User: The target is a DUF3010 family protein from Pseudomonadota.

Target sequence: MVVLGVEFSASDMNYVAIRSDGNSYEIMTSNRMTLGGTRDRNALVAFQDAVKAVLNDVDPDILAIKGKPESGKMQAGAASLKMEAILLANTPCAADFVSGQRINQTDDEAPSLYAYLQPALRAAIAAFRREIG

Starting nanobody, numbered sequentially: EVQVVESGGGLVQPGGSLRLSCAASGFPSGTKVLLMGWYRQAPGNQHERVAIIFSGGNTIYPDSVKGRFTISRDNAKNTGYLQMNSLKSEDTAVYYCATLSSEPGEELERYWGQGTQVTVSS

Predicted structure:
Amino acid sequence: MVVLGVEFSASDMNYVAIRSDGNSYEIMTSNRMTLGGTRDRNALVAFQDAVKAVLNDVDPDILAIKGKPESGKMQAGAASLKMEAILLANTPCAADFVSGQRINQTDDEAPSLYAYLQPALRAAIAAFRREIG
Amino acid sequence: EVQVVESGGGLVQPGGSLRLSCAASGFPSGTKVLLMGWYRQAPGNQHERVAIIFSGGNTIYPDSVKGRFTISRDNAKNTGYLQMNSLKSEDTAVYYCATLSSEPGEELERYWGQGTQVTVSS
């Protein structure tokens, strides 16, 4: 089972793809991509093209996204909401929105990953563990 | 409409064997069946995961059944099997099959069978 974990932060999409067939997992790929402008057509098209390439390369069974509020004091920023929309519009698989609480309760860490990728890793692991439970 | 149907339960003596079957059908076109699993529930207990098989063929077993139970599947038929050997009285339970599927444009869906009784008694 392949899970693509995603965490949006400012203008960045952080992602980690895992393959798991049990209680362990392996990291398939990980990176960060940036939306260059929220009202720049060329930046939006470039981000979409990068998202499509990642989705085609990973071919995920589940897309696990760290959930963010769409309104209120803790509202996600415009870049994050636009990146999420582009990702959802292009995904070929089911999406699972993972709460920050579930991510914080996931104590897994991969020493080989930069710290800013760990939330995306934990989103993927949390989604996987929920589905096999 | 999706249907999950178990069969093969029954009464067996300790040390005996049973083979359970799980037939899943009625999935929408383009559905990926990501895993099939067997779960059991004895009276007064919570359900216990007994075996999982992923679409790629890998399996998970708890220590309580490892080496005695074997899960398999036929992806072409959406059918799963649980071979249960060296049965013990503590294996007495209702056994449920479940599938997890990813449907186009839908969230993940879990489907359960009605259960089949397994009784291990002298």
């Amino acid at each position: 089972m392949v899970v693509l974990g995603v965490e949006f932060s400012a203008s960045d999409m952080n992602y980690v793809a895992i393959r798991s067939d049990g209680n362990s997992y392996e990291i398939m790929t990980s990176n960060r991509m940036t939306l260059g402008g929220t009202r720049d057509r060329n930046a939006l098209v470039a981000f979409q093209d990068a998202v499509k390439a990642v989705l085609n390369d990973v071919d995920p069974d589940i897309l696990a996204i760290k959930g963010k509020p769409e309104s209120g004091k803790m509202q996600a920023g415009a870049a994050s909401l636009k990146m999420e929309a582009i990702l959802l519009a292009n995904t070929p698989c089911a999406a699972d929105f993972v709460s920050g609480q579930r991510i914080n309760q996931t104590d897994d860490e991969a020493p080989s990953l930069y710290a800013y990728l760990q939330p995306a890793l934990r989103a993927a692991i949390a989604a996987f563990r929920r589905e096999i439970g | 409409e999706v249907q999950v149907v178990e069969s093969g339960g029954g009464l067996v003596q300790p040390g005996g064997s049973l083979r359970l079957s799980c037939a899943a059908s009625g999935f929408p076109s383009g559905t990926k069946v990501l895993l099939m699993g067997w779960y059991r529930q004895a009276p007064g207990n919570q359900h216990e995961r007994v075996a999982i098989i992923f679409s790629g063929g890998n399996t998970i077993y708890p220590d309580s059944v490892k080496g005695r139970f074997t899960i398999s599947r036929d992806n072409a038929k959406n059918t799963g099997y649980l071979q249960m050997n060296s049965l013990k009285s503590e294996d007495t339970a209702v056994y449920y099959c479940a599938t997890l599927s990813s449907e186009p444009g839908e969230e993940l869906e879990r489907y359960w069978g009605q259960g089949t009784q397994v009784t291990v008694s002298s």

All structures and mutation effects here come from computation, not from laboratory measurement.

What does G56A in the binder's CDR2 do?

Advisor: G56A is predicted to bind about as well as the start, which remains the running best. Neither glycine nor alanine makes a steady target contact here, although binder F54 stops resting against target D21.

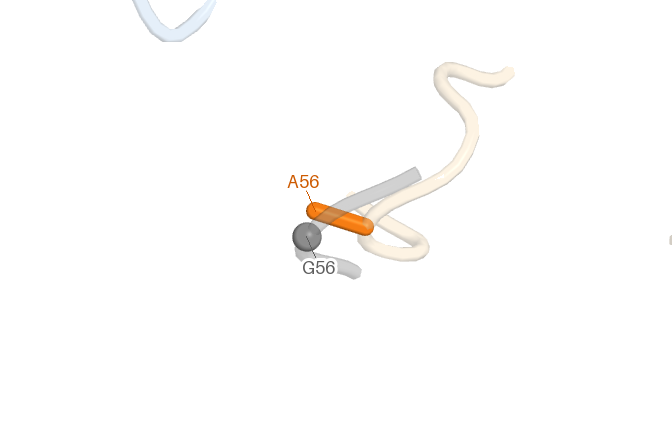
G56A, with no target residue near enough to draw; close-ups show old side chains in gray, new ones in orange and target residues in blue. Dashes in these pictures mark polar contacts in a single prediction; only those that persist from model to model count as bonds in the text.

User: What about N58I in the same loop?

Advisor: N58I is predicted to bind far worse. The asparagine lies against target D21, whereas the mutant has no reliable placement on the target. A branched, nonpolar side chain may be a poor neighbor for that aspartate.

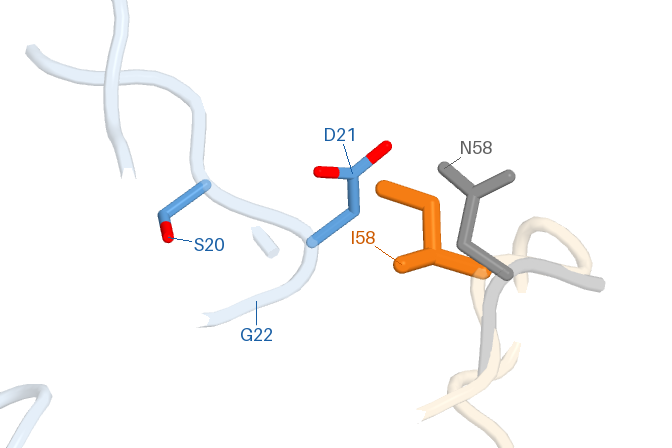
N58I superimposed on the earlier pose, beside target S20, D21 and G22.

User: And K32L/S102I, in CDR1 and CDR3?

Advisor: This pair is predicted to bind far worse. Binder K32 forms salt bridges with target D59 and D61, while binder S102 grazes target D61, C93 and A94. The mutant yields no dependable bound model. Losing the positive charge plausibly hurts, but the two effects cannot be separated.

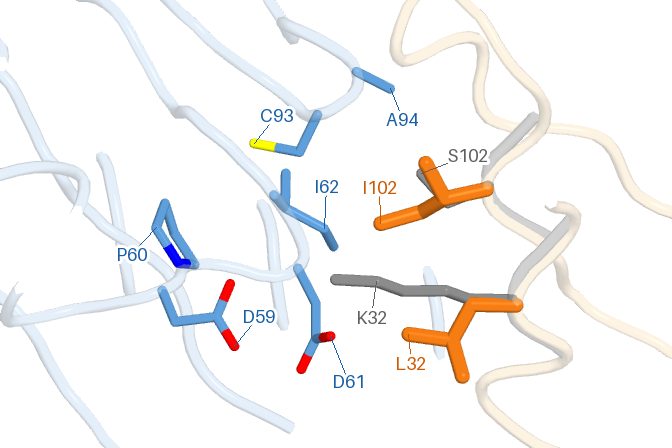
K32L/S102I superimposed on the earlier pose, with target D59 through I62, C93 and A94.

User: How does N58G/E103R fare?

Advisor: It is predicted to bind far better and becomes the running best. Where the asparagine leaned on target D21, binder G58 hydrogen-bonds to it through its backbone. In CDR3, E103 had no stable contact, but R103 makes a backbone-to-backbone hydrogen bond with target A94. Binder L35 also gains packing against target M1, and binder I60 against target N23 and I132. Glycine may let CDR2 settle closer, though neither mutation can be credited alone.

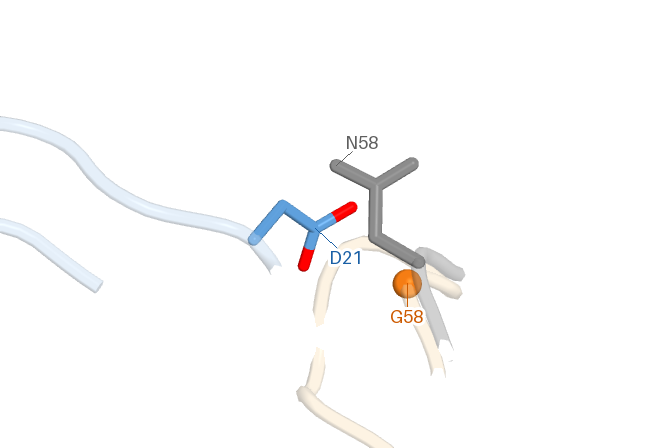
N58G beside target D21.

User: With those two carried forward, what does G56F do?

Advisor: G56F is predicted to bind worse. The glycine only brushes target D21, while the ring reaches target M1. However, binder L35 loses target M1, binder I60 loses target N23, and binder K32 loses its salt bridge to target D59. Accommodating the ring may shift the wider interface.

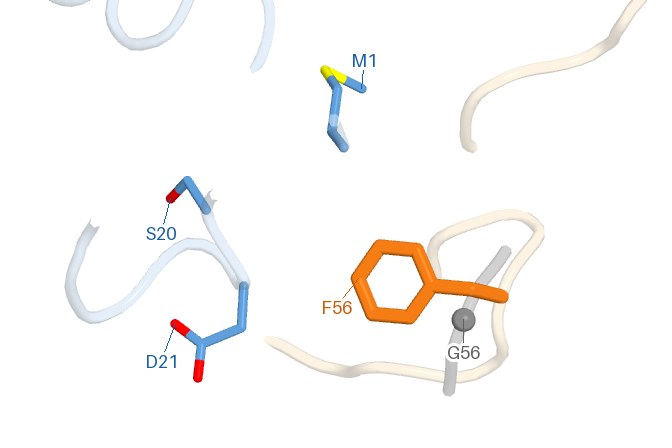
G56F with target M1, S20 and D21.

User: What about P104M in CDR3?

Advisor: Predicted binding is worse. Proline sits against target P92, which methionine hardly reaches. Binder G105 gains a backbone hydrogen bond with target P92, and framework Y39 and R49 add contacts with target I132. Against that, binder K32, L34 and L35 lose target D59, I62 and M1, respectively. Proline's rigidity may help position the loop.

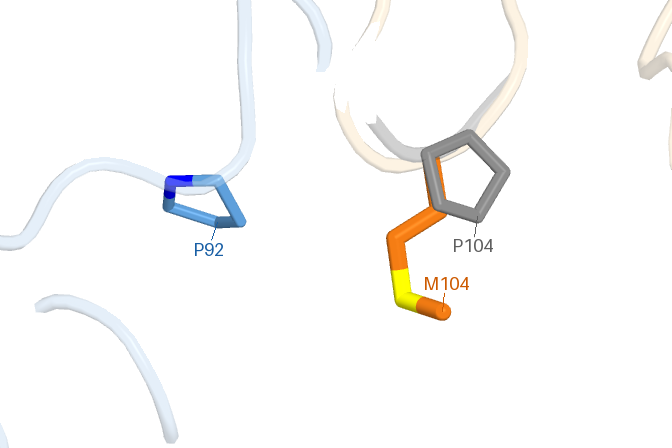
P104M near target P92, with the old binder superimposed on the new pose.

User: And G57I in CDR2?

Advisor: G57I is predicted to bind far worse. Both residues merely skim target D21, but binder K32, L35 and I60 lose target D59, M1 and N23, respectively. The loop may need a backbone shape that glycine adopts more easily than isoleucine.

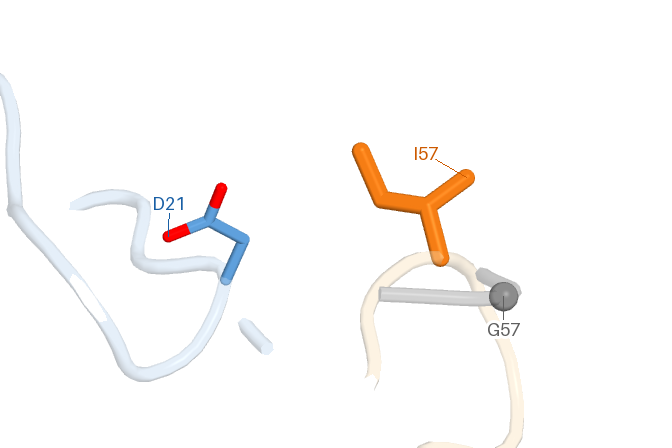
G57I beside target D21.

User: What happens with S55R?

Advisor: This mutant is predicted to bind better, so S55R joins N58G/E103R in the running best. Neither residue at this CDR2 position holds a steady contact in this comparison, and target I132 trades binder I52 for L35. The added positive charge may suit the acidic target residues nearby, but the contacts offer no clear explanation.

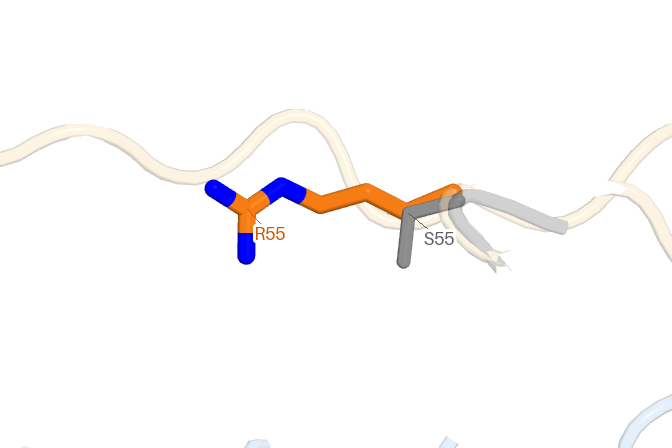
S55R, with no target residue close enough to show.

User: What does T59A do on that background?

Advisor: T59A is predicted to bind better and is carried forward too. Threonine and alanine at this CDR2 position both touch target D21 only lightly, but binder I52 regains its packing against target I132. The benefit may therefore be indirect.

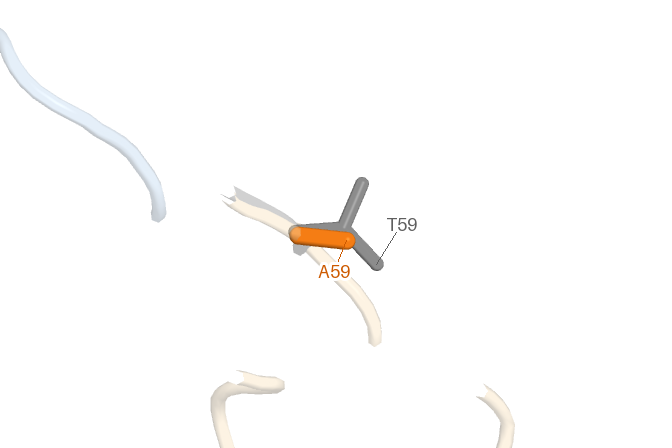
T59A, with no target residue within drawing range.

User: How about F54M/G58R?

Advisor: Together they are predicted to bind far worse. Binder F54 spans target M1, D21, G22, F128 and I132, of which methionine keeps only D21 and F128. Binder R58 replaces glycine's backbone hydrogen bond to target D21 with packing and a salt bridge. Elsewhere, binder R49 gains target G133, while binder I60 loses target N23. The lost ring packing may outweigh the gains, though either mutation could contribute.

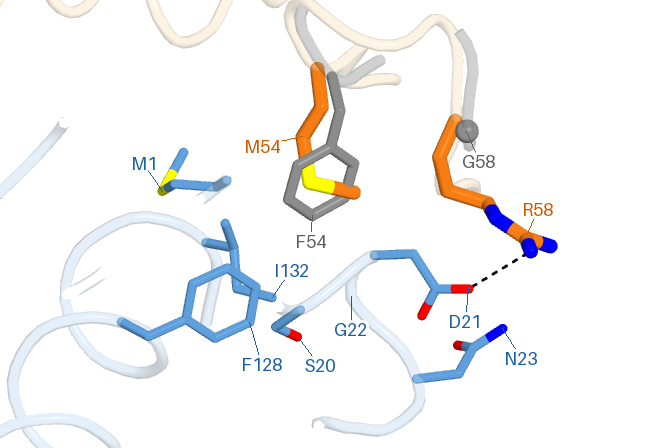
F54M/G58R with target M1, S20 through N23, F128 and I132.

User: And R103M?

Advisor: R103M is predicted to bind worse. Both residues make the backbone hydrogen bond with target A94, so the contacts do not account for the drop.

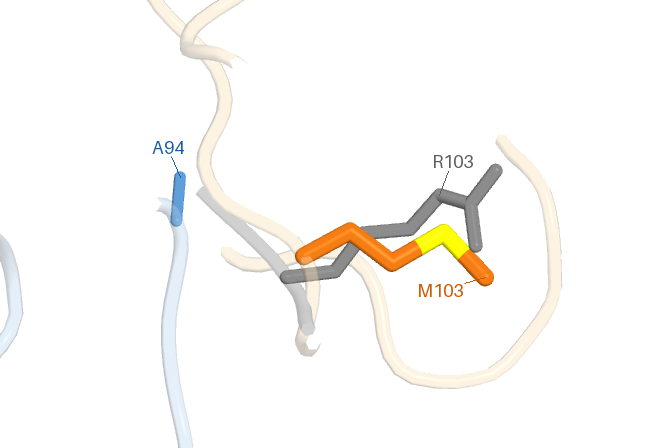
R103M beside target A94.

User: What does I60Y do in CDR2?

Advisor: It is predicted to bind far worse. Isoleucine fits against target G22 and N23, whereas tyrosine makes only glancing contact with those residues and D21. Binder G58 also loses its hydrogen bond to target D21, suggesting that the larger ring keeps the loop from seating closely.

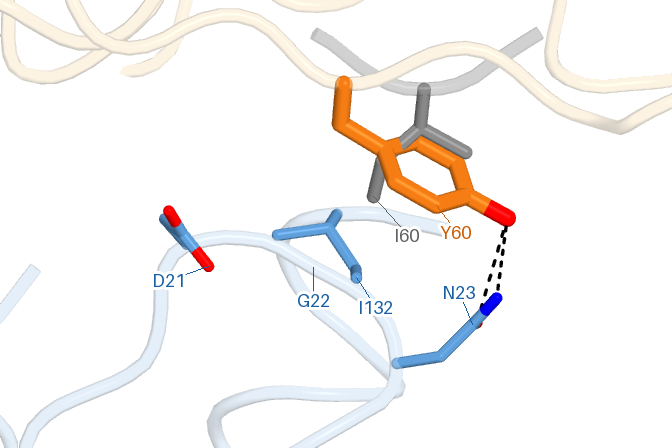
I60Y with target D21, G22, N23 and I132.

User: What about E107S in CDR3?

Advisor: Predicted binding is essentially unchanged, and the running best keeps E107. Either side chain only brushes target A94 and A95, so the negative charge appears to matter little.

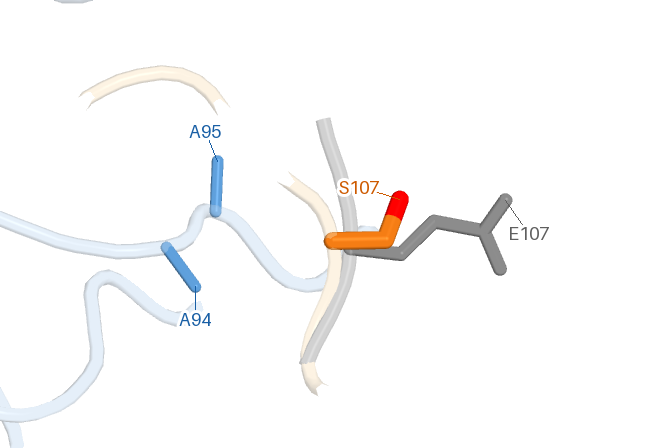
E107S near target A94 and A95.

User: How does G56T/G105E compare?

Advisor: It is predicted to bind about equally well and is not carried forward. Binder T56 turns a faint contact with target D21 into a hydrogen bond, while binder G58 loses its own. Binder E105 gives up glycine's slight touch on target C93, but binder P104 gains packing against target T91 and C93. These gains and losses may cancel.

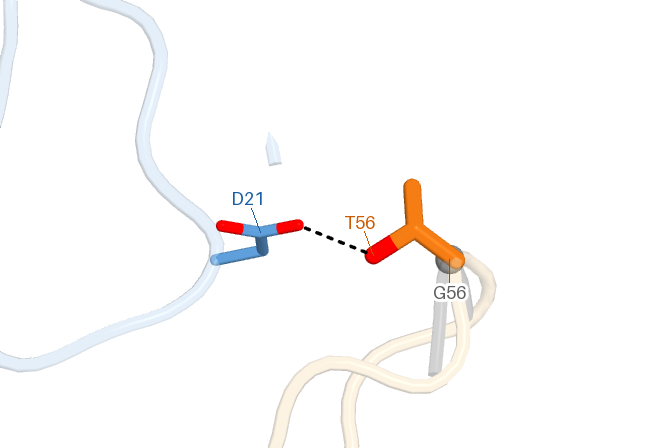
G56T beside target D21.

User: And F54H/G105F?

Advisor: That mutant is predicted to bind far worse. Histidine rests on target M1 and hydrogen-bonds to its backbone, but loses the rest of phenylalanine's packing. Binder F105 gains packing and a backbone hydrogen bond with target P92, where glycine only grazed target C93. Binder L34 also loses target M1 and I62, and binder G58 its bond to target D21. The more polar ring at 54 is a likely cause, though this pair does not isolate it.

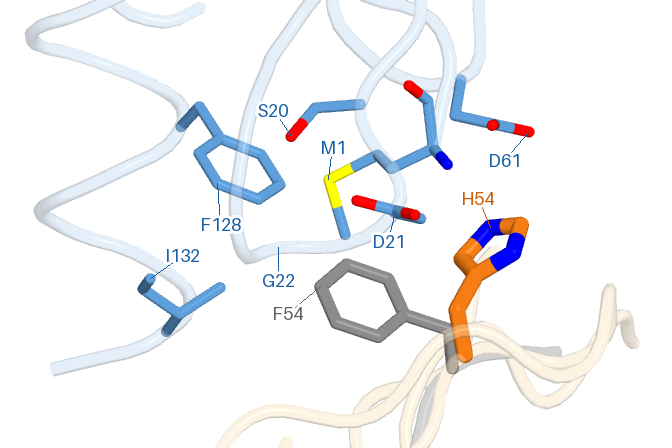
F54H among target residues including M1, D21, D61, F128 and I132.

User: What happens with R103Y?

Advisor: R103Y leaves predicted binding about level, so arginine stays. The backbone bond to target A94 persists. Positive charge thus seems unnecessary here, although why tyrosine is tolerated better than methionine is unclear.

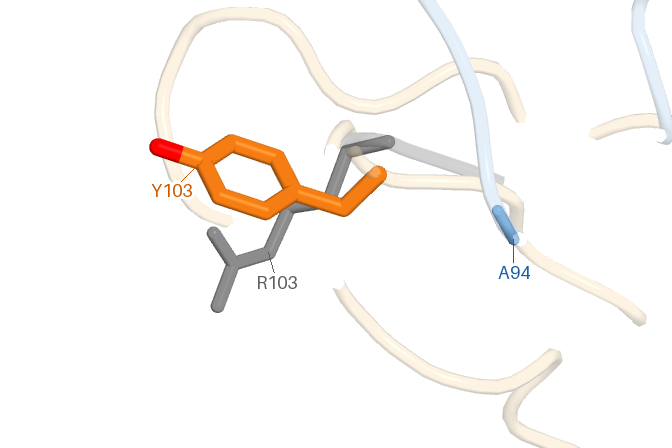
R103Y beside target A94.

User: What about F54L alone?

Advisor: F54L is predicted to bind far worse. Leucine retains target D21 but loses target M1, G22, F128 and I132. Binder L35, G58 and I60 also lose target M1, D21 and N23, respectively, while binder L108 gains target D96. This single mutation suggests that being hydrophobic is not enough: the broad, flat ring seems needed to span the site.

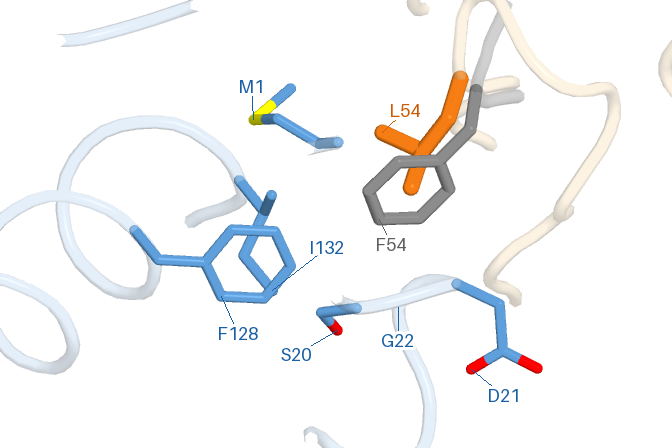
F54L with target M1, S20, D21, G22, F128 and I132.

User: And E107P?

Advisor: E107P is predicted to bind much like the running best, which stays as it is. Proline, like glutamate, barely reaches target A94 and A95, consistent with a tolerant position at the interface's edge.

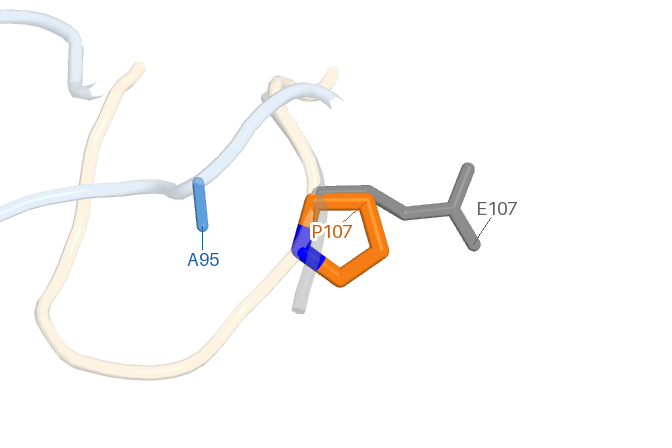
E107P near target A95.

User: Which design is best overall, and what does this target want from a binder?

Advisor: The best carries S55R/N58G/T59A/E103R and is predicted to bind far better than the start, with a confidently modelled interface.

Its sequence is: EVQVVESGGGLVQPGGSLRLSCAASGFPSGTKVLLMGWYRQAPGNQHERVAIIFRGGGAIYPDSVKGRFTISRDNAKNTGYLQMNSLKSEDTAVYYCATLSSRPGEELERYWGQGTQVTVSS

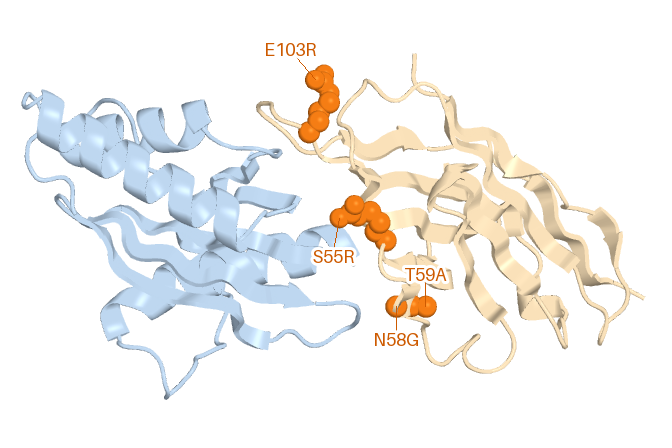
The whole final complex, with the target pale blue, the binder pale orange and side chains that differ from the start as orange spheres.

The predictions favor a hydrophobic center built on binder F54, whose ring spans target M1, D21, G22, F128 and I132, supported by binder L34, L35 and I52. Beside the target's D21 to N23 loop, they favor a compact CDR2, with glycine at 57 and 58, alanine at 59 and isoleucine at 60.

Positive side chains meet the target's acidic ones. Binder K32 pairs with target D59 and D61, and binder R110 with target E131. In the final model, binder R55 also forms a salt bridge with target D61.

In CDR3, S102 hydrogen-bonds to the backbone of target D61 and A94, and R103 bonds backbone to backbone with target A94, a role tyrosine fills about as well. Binder P104 rests on target P92, and binder L100 and L108 on target E131, while framework R49 bonds to the backbone of target I132.

Binder position 107 tolerates serine or proline, and 56 appears to accept small residues. The predictions argue against replacing F54 or P104, placing bulky side chains at 56 through 58, using tyrosine at 60 or methionine at 103, and combining K32L with S102I.